Antibody mutations at a helical patch of a bacterial heme oxygenase

The site on this mycobilin-producing bacterial heme oxygenase posed a problem of mixed chemistry. Arginine, lysine and glutamate sat among leucine and phenylalanine on a mostly helical surface, so an antibody Fv had to cover greasy patches while giving partners to any charges it buried. All structures and outcomes here were computer predictions, and none was tested experimentally.

Target: MIVVHTRLPIKEEFQEQFLKHLQKRSHDELSAMEGFEGISILKPLTVPHMLPNNTFVIETKWKDLESFLGYTRSEAFKKSHENLPPQEWFAGAASVEVFEA

Starting Fv: VH: DVQLQESGPSLVKPSQTLSLTCSVTGDSVTRGTWSWIRKFPGNRLEYMGFVNDFGLKYYNPSLKSRISITRDTSKNQYYLDLNSVTTEDTATYYCANNFLDYWGQGTLVTVSA VL: DIVLTQSPATLSVTPGNSVSLSCRASQSVKKDLHWYQQKSHESPRLLIKYASELESGIPSRFSGSGSGTDFTLSINSVETEDFGMYFCQQAKYLPDTFGGGTKLEIK

Predicted complex (target, then binder):
């Protein structure tokens, strides 16, 4: 199983709006992708005595790496990336990490 | 509109590395997926692989570990390296975008002693 | 790998007549099947995407149909500019694969 983390650093003043943006998105096209196994949204939490955390993580789970790579070429992927929030909401560059589980 | 242009040598000797450049205009190689395809004599097309906007790569298993696809975002270019070539690698090489609706002009590479 | 079998290998036609080209997949690719034209010394040109969607700028005499494993490209009233090679391509499973092509030539 492949786990993909899309890391999205969001400025504090926009985090509530961003969360609502993520919660309103349909995942129907993603759920229909070959090898898709699940999605979770992880909201940053600032814990006392730890470094501040401003990064949302969209976690997706896939049968194998080829399933995820196939998704990145799909119309579903293109469509989901056409409705990005304003650039000014971001506190840094988005990044992607891929894990084996 | 997007335009792609292949460049590189037209003749490569067996056992050498074939290195090609795709220059992209009208879009950024940092966005989307960028592919290499080749056409053998006799009209057989083979999808070789891609690099995507995350820097993740896919290579056709038929090429084993001989293939490498990389990009240089400052030059808006991406590259094909095919190691240990044989005469069987003689083909016209194309670069193309994700949905294969924009193709380069193609460059014929001959592998000969 | 998904094998795409195109038939016929060569199709001779008089301009003005209509033709159909076949592509069969070794397993279902649903609608993720695309058609290209390639003339001598040119790059492939996308004609039809997702089995039946006509690409922008392609003449309406071209049409596509099918789903799963059996697909057809139709050309109504063939024009002299239509002669050349036609390829199908599936993109549902990596690696993408192409058919062996159908050559459309003047009778």

H: and L: mark the antibody's heavy and light chains, each numbered sequentially, and residues without a prefix belong to the target.

At the start, R73 was surrounded: L:D96 formed a salt bridge with it, H:N98 hydrogen-bonded to its backbone, the backbone of L:A91 supplied another hydrogen bond, and H:T33, H:F50 and L:L94 lay against it. CDR-H2 covered the area around L69, T72 and F77. Each candidate was built on the best design so far, the incumbent, and compared with it.

The first candidate, H:F99W in CDR-H3, was predicted to be strongly deleterious. The phenylalanine had rested against S74, E75 and K78, whereas the tryptophan variant could not be docked with confidence. The larger indole may not have fitted that space.

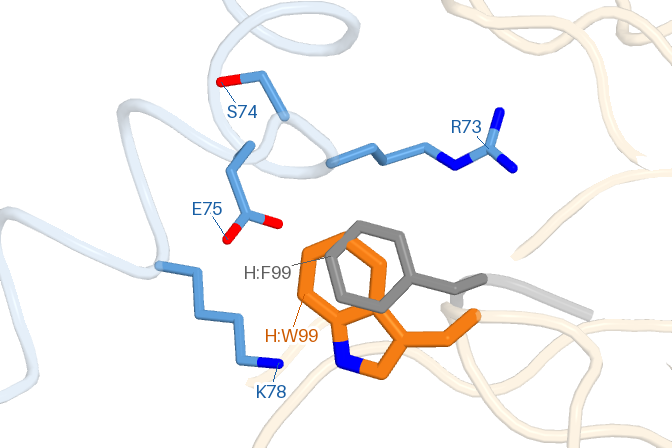
H:F99W beside R73, S74, E75 and K78, with the old side chain gray, the new one orange and target residues blue. Each close-up shows one of several predicted models, with close polar atoms joined by dashes; the text follows the consensus of the predictions, so the two can differ.

H:K57T in CDR-H2 was predicted to boost binding greatly, and it became the incumbent. Both side chains only grazed L69. Elsewhere, H:N52 settled against T72 and L:Y50 gained a hydrogen bond to E75, while H:L56 left F68. The contacts at the mutated position did not explain the gain, though a β-branched threonine might have steadied the local backbone.

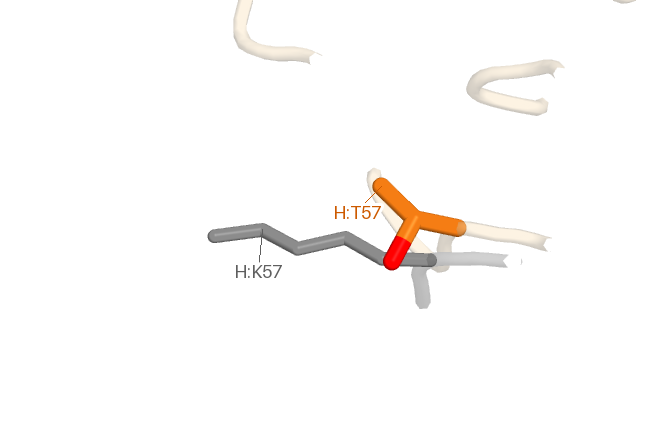
H:K57T, with no target residue near enough to be drawn.

With H:F54D, H:T57D and L:A91V together, predicted affinity was far lower. No reliable complex emerged. H:F54 had covered T72, F77 and V96, a largely nonpolar patch where aspartate would pay to shed its water. That was a plausible cause, but the second aspartate or the bulkier valine near R73 could also have contributed.

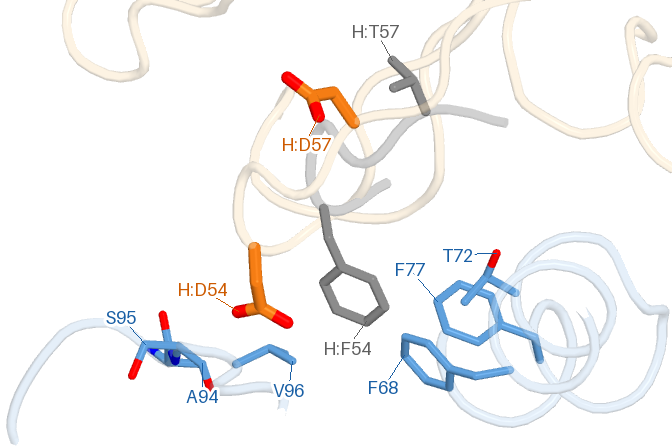
H:F54D and H:T57D, with F68, T72, F77, A94, S95 and V96.

The combination of H:T33A, H:Y58F and L:A91S was expected to enhance affinity, and all three were carried forward. H:A33 made less contact with R73 than threonine had, H:F58 kept the contacts with E66 and L69 without a hydroxyl, and L:S91 preserved the backbone hydrogen bond to R73. H:N52 lost its close fit against T72. Nothing here clearly explained the gain or singled out one mutation.

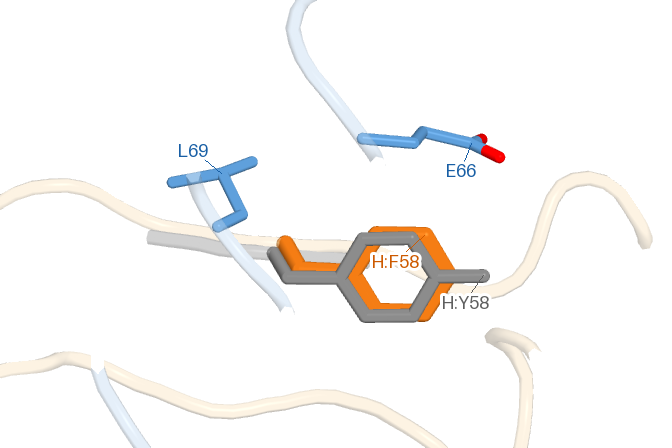
H:Y58F next to E66 and L69.

L:D96E in CDR-L3 was predicted to diminish binding. The salt bridge with R73 survived, and the arginine gained contact with H:A33 and a hydrogen bond with H:Y47. However, it lost both the L:S91 backbone hydrogen bond and its contact with L:L94. The extra methylene apparently shifted the arginine within its pocket, suggesting that the reach of the acid mattered as well as its charge.

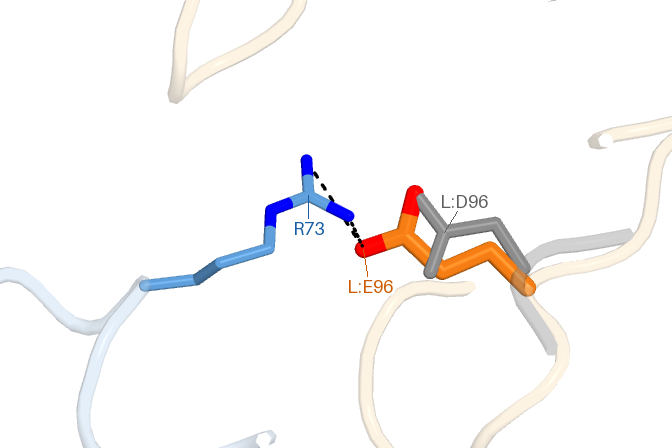
L:D96E and the target's R73.

Next came H:A33G, H:F50V and H:F99L, a set predicted to be highly deleterious. Its binding mode was unresolved. All three side chains shrank, including the ring over L69 and R73 and the ring beside S74, E75 and K78. Losing so much surface at once could have left the interface poorly filled.

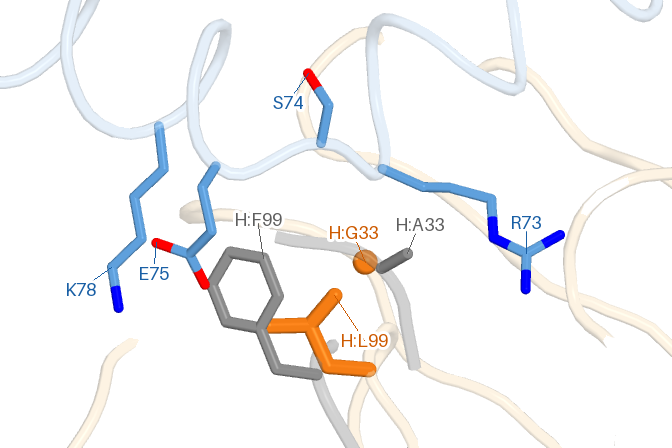
H:F99L and H:A33G, with R73, S74, E75 and K78.

H:N52S, H:F54Y and H:N98W were together expected to reduce affinity sharply. The Fv had no dependable placement. The asparagines had hydrogen-bonded to T72 and the R73 backbone, respectively. Serine might have fallen short of the first, and tryptophan might have crowded the second. The effect of the added hydroxyl at H:54 could not be separated from theirs.

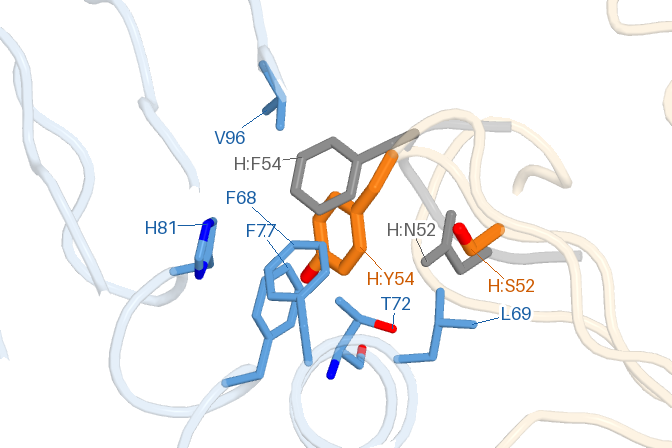
H:F54Y and H:N52S laid onto the earlier design's pose, with F68, L69, T72, F77, H81 and V96.

Predicted affinity was also much lower for H:A33V, H:N52M and L:Y50K. There was no trustworthy complex to inspect. Methionine could not reproduce the amide's hydrogen bond to T72, and valine added bulk near R73. Lysine might in principle have paired with E75, but it replaced a tyrosine that offered both a hydrogen bond and a flat surface.

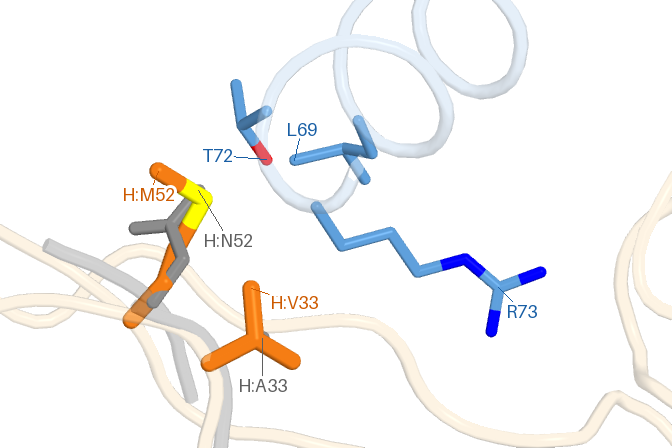
H:N52M and H:A33V superposed on the earlier design's pose, near L69, T72 and R73.

A candidate carrying H:F50L, H:F58Y and L:Y50F was predicted to diminish binding severely. Its position on the target was uncertain. Tyrosine at H:58 had been accommodated in earlier designs, so suspicion fell more on losing the ring against L69 and R73, or the L:Y50 hydroxyl that bonded to E75.

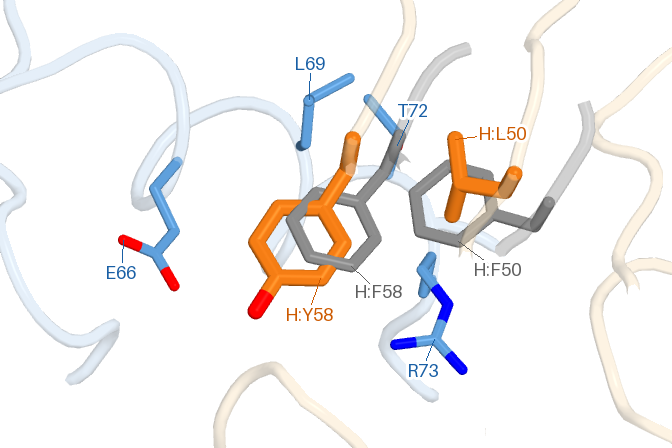
H:F50L and H:F58Y among E66, L69, T72 and R73.

The single mutation H:N98S in CDR-H3 was expected to reduce affinity. Asparagine had lain against R73 and hydrogen-bonded to its backbone, while serine merely brushed it. The bond from L:Y50 to E75 also disappeared. H:A33 and H:N52 fitted more closely against R73 and T72, but this apparently did not make up for the lost polar contacts.

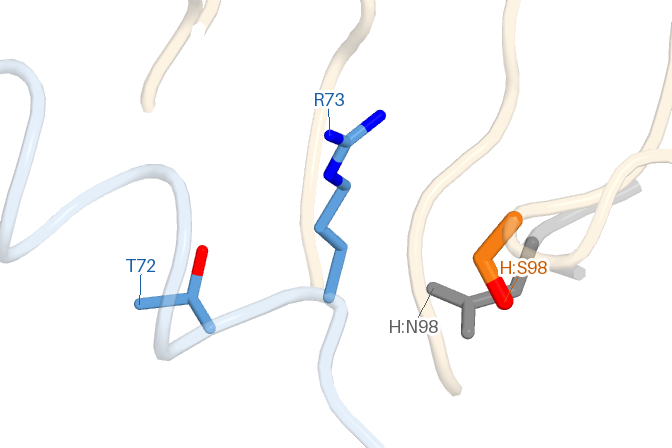
H:N98S alongside T72 and R73.

Combining H:F54I, H:F58M and L:K92Y was predicted to be very deleterious. No clear docking remained. Two CDR-H2 rings became nonaromatic side chains, which may have covered the F77 and L69 patches less well. Tyrosine also removed the positive charge with which L:K92 had formed a salt bridge to E34 in the incumbent.

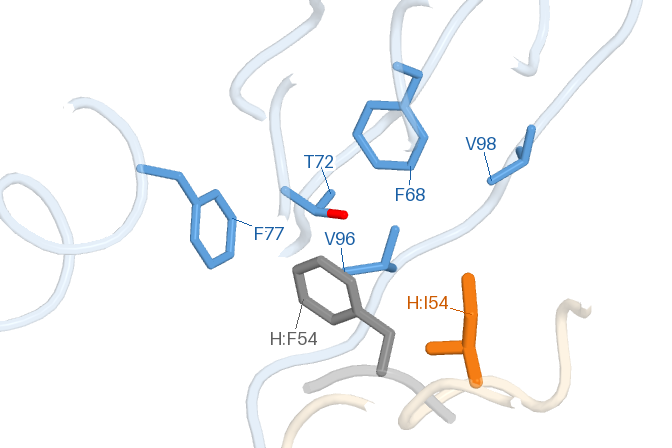
H:F54I with F68, T72, F77, V96 and V98.

When H:F54I was joined by H:F58Q and L:L94G, predicted affinity was again far lower. The complex was poorly defined. Glutamine put a polar group near L69, and glycine removed the leucine that touched both L69 and R73. The shared isoleucine was a suspect in both candidates, but was never tested alone.

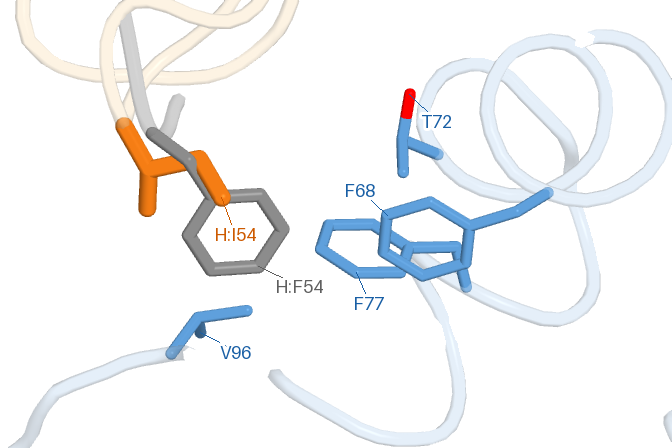
H:F54I placed on the earlier design's pose, beside F68, T72, F77 and V96.

H:F50L, L:S91N and L:L94F were predicted to diminish binding greatly as a group. They yielded no credible arrangement. All three positions had bordered R73, and two also touched L69. Exchanging leucine and phenylalanine between the chains kept the overall hydrophobicity but probably changed the pocket's shape, and asparagine added further bulk.

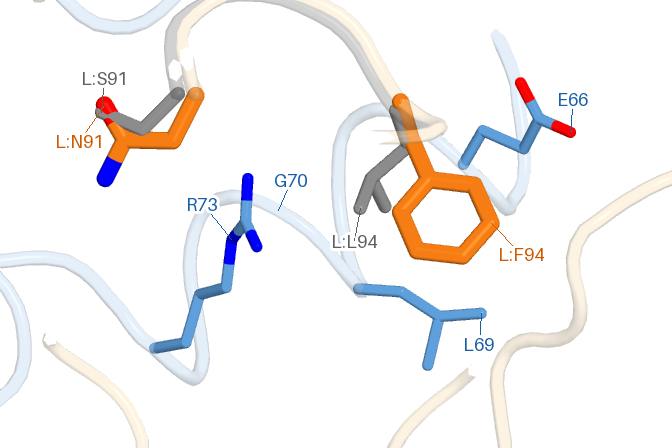
L:L94F and L:S91N overlaid on the earlier design's pose, with E66, L69, G70 and R73.

For H:F58L, H:F99V and L:D96E, predicted affinity fell steeply. New contacts could not be assigned reliably. The glutamate had already been unfavorable alone, and the greater loss here suggested an added cost from replacing one or both rings, which had met E66 and L69 on one side and S74, E75 and K78 on the other.

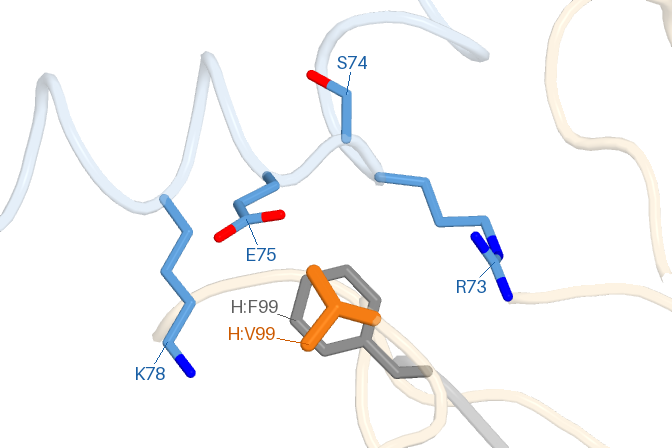
H:F99V facing R73, S74, E75 and K78.

H:R31K, H:D53S and H:F54Y were predicted to be beneficial, and this candidate became the incumbent. H:Y54 kept the contacts with T72, F77 and V96 and added F68, while H:N52 regained its fit against T72. H:S53 only skimmed F77, where aspartate had pressed against it, and neither residue at H:31 made lasting target contact. Broader ring coverage or removing a charge beside F77 could have helped. Tyrosine was evidently tolerated here, so the earlier loss with H:F54Y more likely came from the accompanying asparagine replacements.

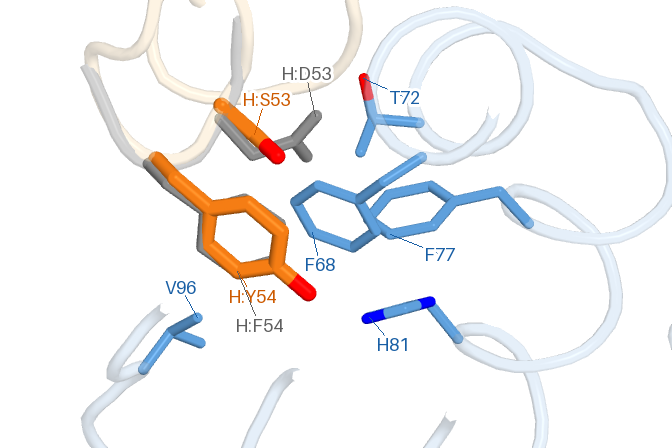
H:F54Y and H:D53S, with F68, T72, F77, H81 and V96.

The set H:F50I, H:N98D and L:D96L was expected to reduce affinity drastically. It left the docking ambiguous. Leucine removed the salt-bridge partner of R73, isoleucine removed the neighboring ring, and aspartate lacked the hydrogen-bond donor of H:N98. A new acid on the heavy chain apparently could not compensate.

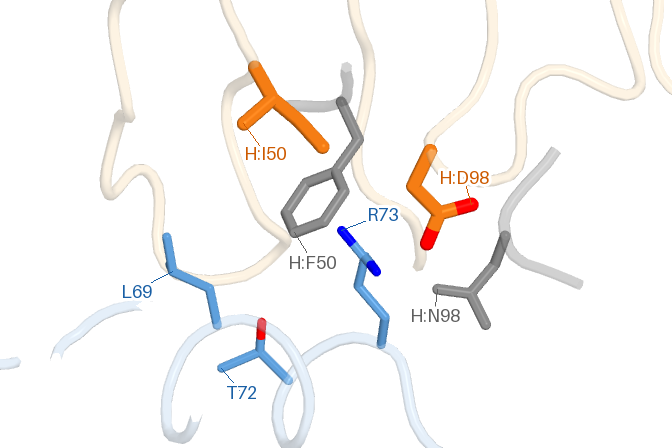
H:F50I and H:N98D near L69, T72 and R73.

H:F50W, H:F58T and H:F99L were predicted to be strongly deleterious. No convincing complex was obtained. Tryptophan might have overfilled the space by L69 and R73, while threonine and leucine gave up the rings against E66 and the stretch from S74 to K78. Their individual effects were unknown.

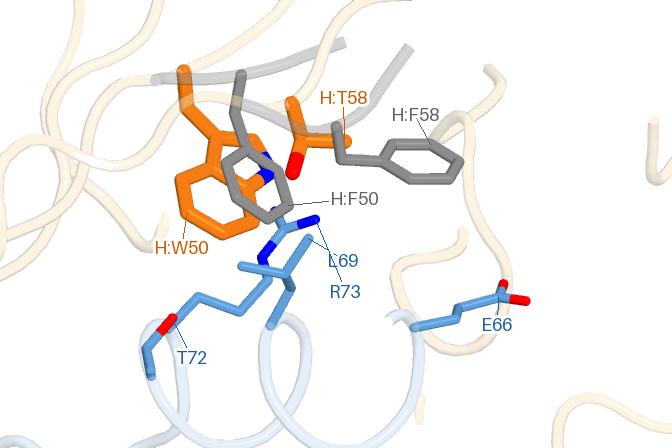
H:F50W and H:F58T, with E66, L69, T72 and R73.

The best design overall carried H:R31K, H:T33A, H:D53S, H:F54Y, H:K57T, H:Y58F and L:A91S. Its interface was modelled confidently, and its predicted affinity was far higher than that of the starting Fv.

Final Fv: VH: DVQLQESGPSLVKPSQTLSLTCSVTGDSVTKGAWSWIRKFPGNRLEYMGFVNSYGLTFYNPSLKSRISITRDTSKNQYYLDLNSVTTEDTATYYCANNFLDYWGQGTLVTVSA VL: DIVLTQSPATLSVTPGNSVSLSCRASQSVKKDLHWYQQKSHESPRLLIKYASELESGIPSRFSGSGSGTDFTLSINSVETEDFGMYFCQQSKYLPDTFGGGTKLEIK

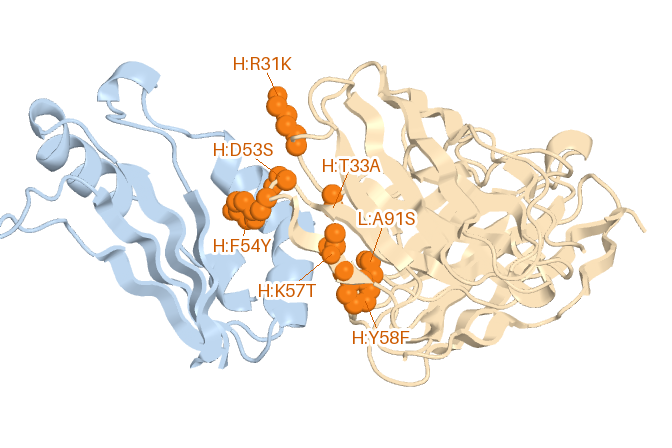
The final complex, with the target pale blue, the binder pale orange and side chains that differ from the start as orange spheres.

The predictions favored a closely fitted pocket for R73: a short acid at L:96, an amide at H:98 reaching the target backbone, a small residue at L:91 bonding through its own backbone, and H:F50 and L:L94 spanning R73 and L69. Around it they favored tyrosine or phenylalanine at H:54 over the F77 patch, and phenylalanine at H:58 and H:99. H:N52, L:Y50 and L:K92 supplied polar partners for T72, E75 and E34. At the edge, threonine was much preferred to lysine at H:57.

The clearest changes to avoid, each tested alone, were lengthening L:D96 to glutamate, shortening H:N98 to serine and enlarging H:F99 to tryptophan. Replacing interface rings with nonaromatic side chains was also consistently disfavored, although that evidence came only from combined mutations.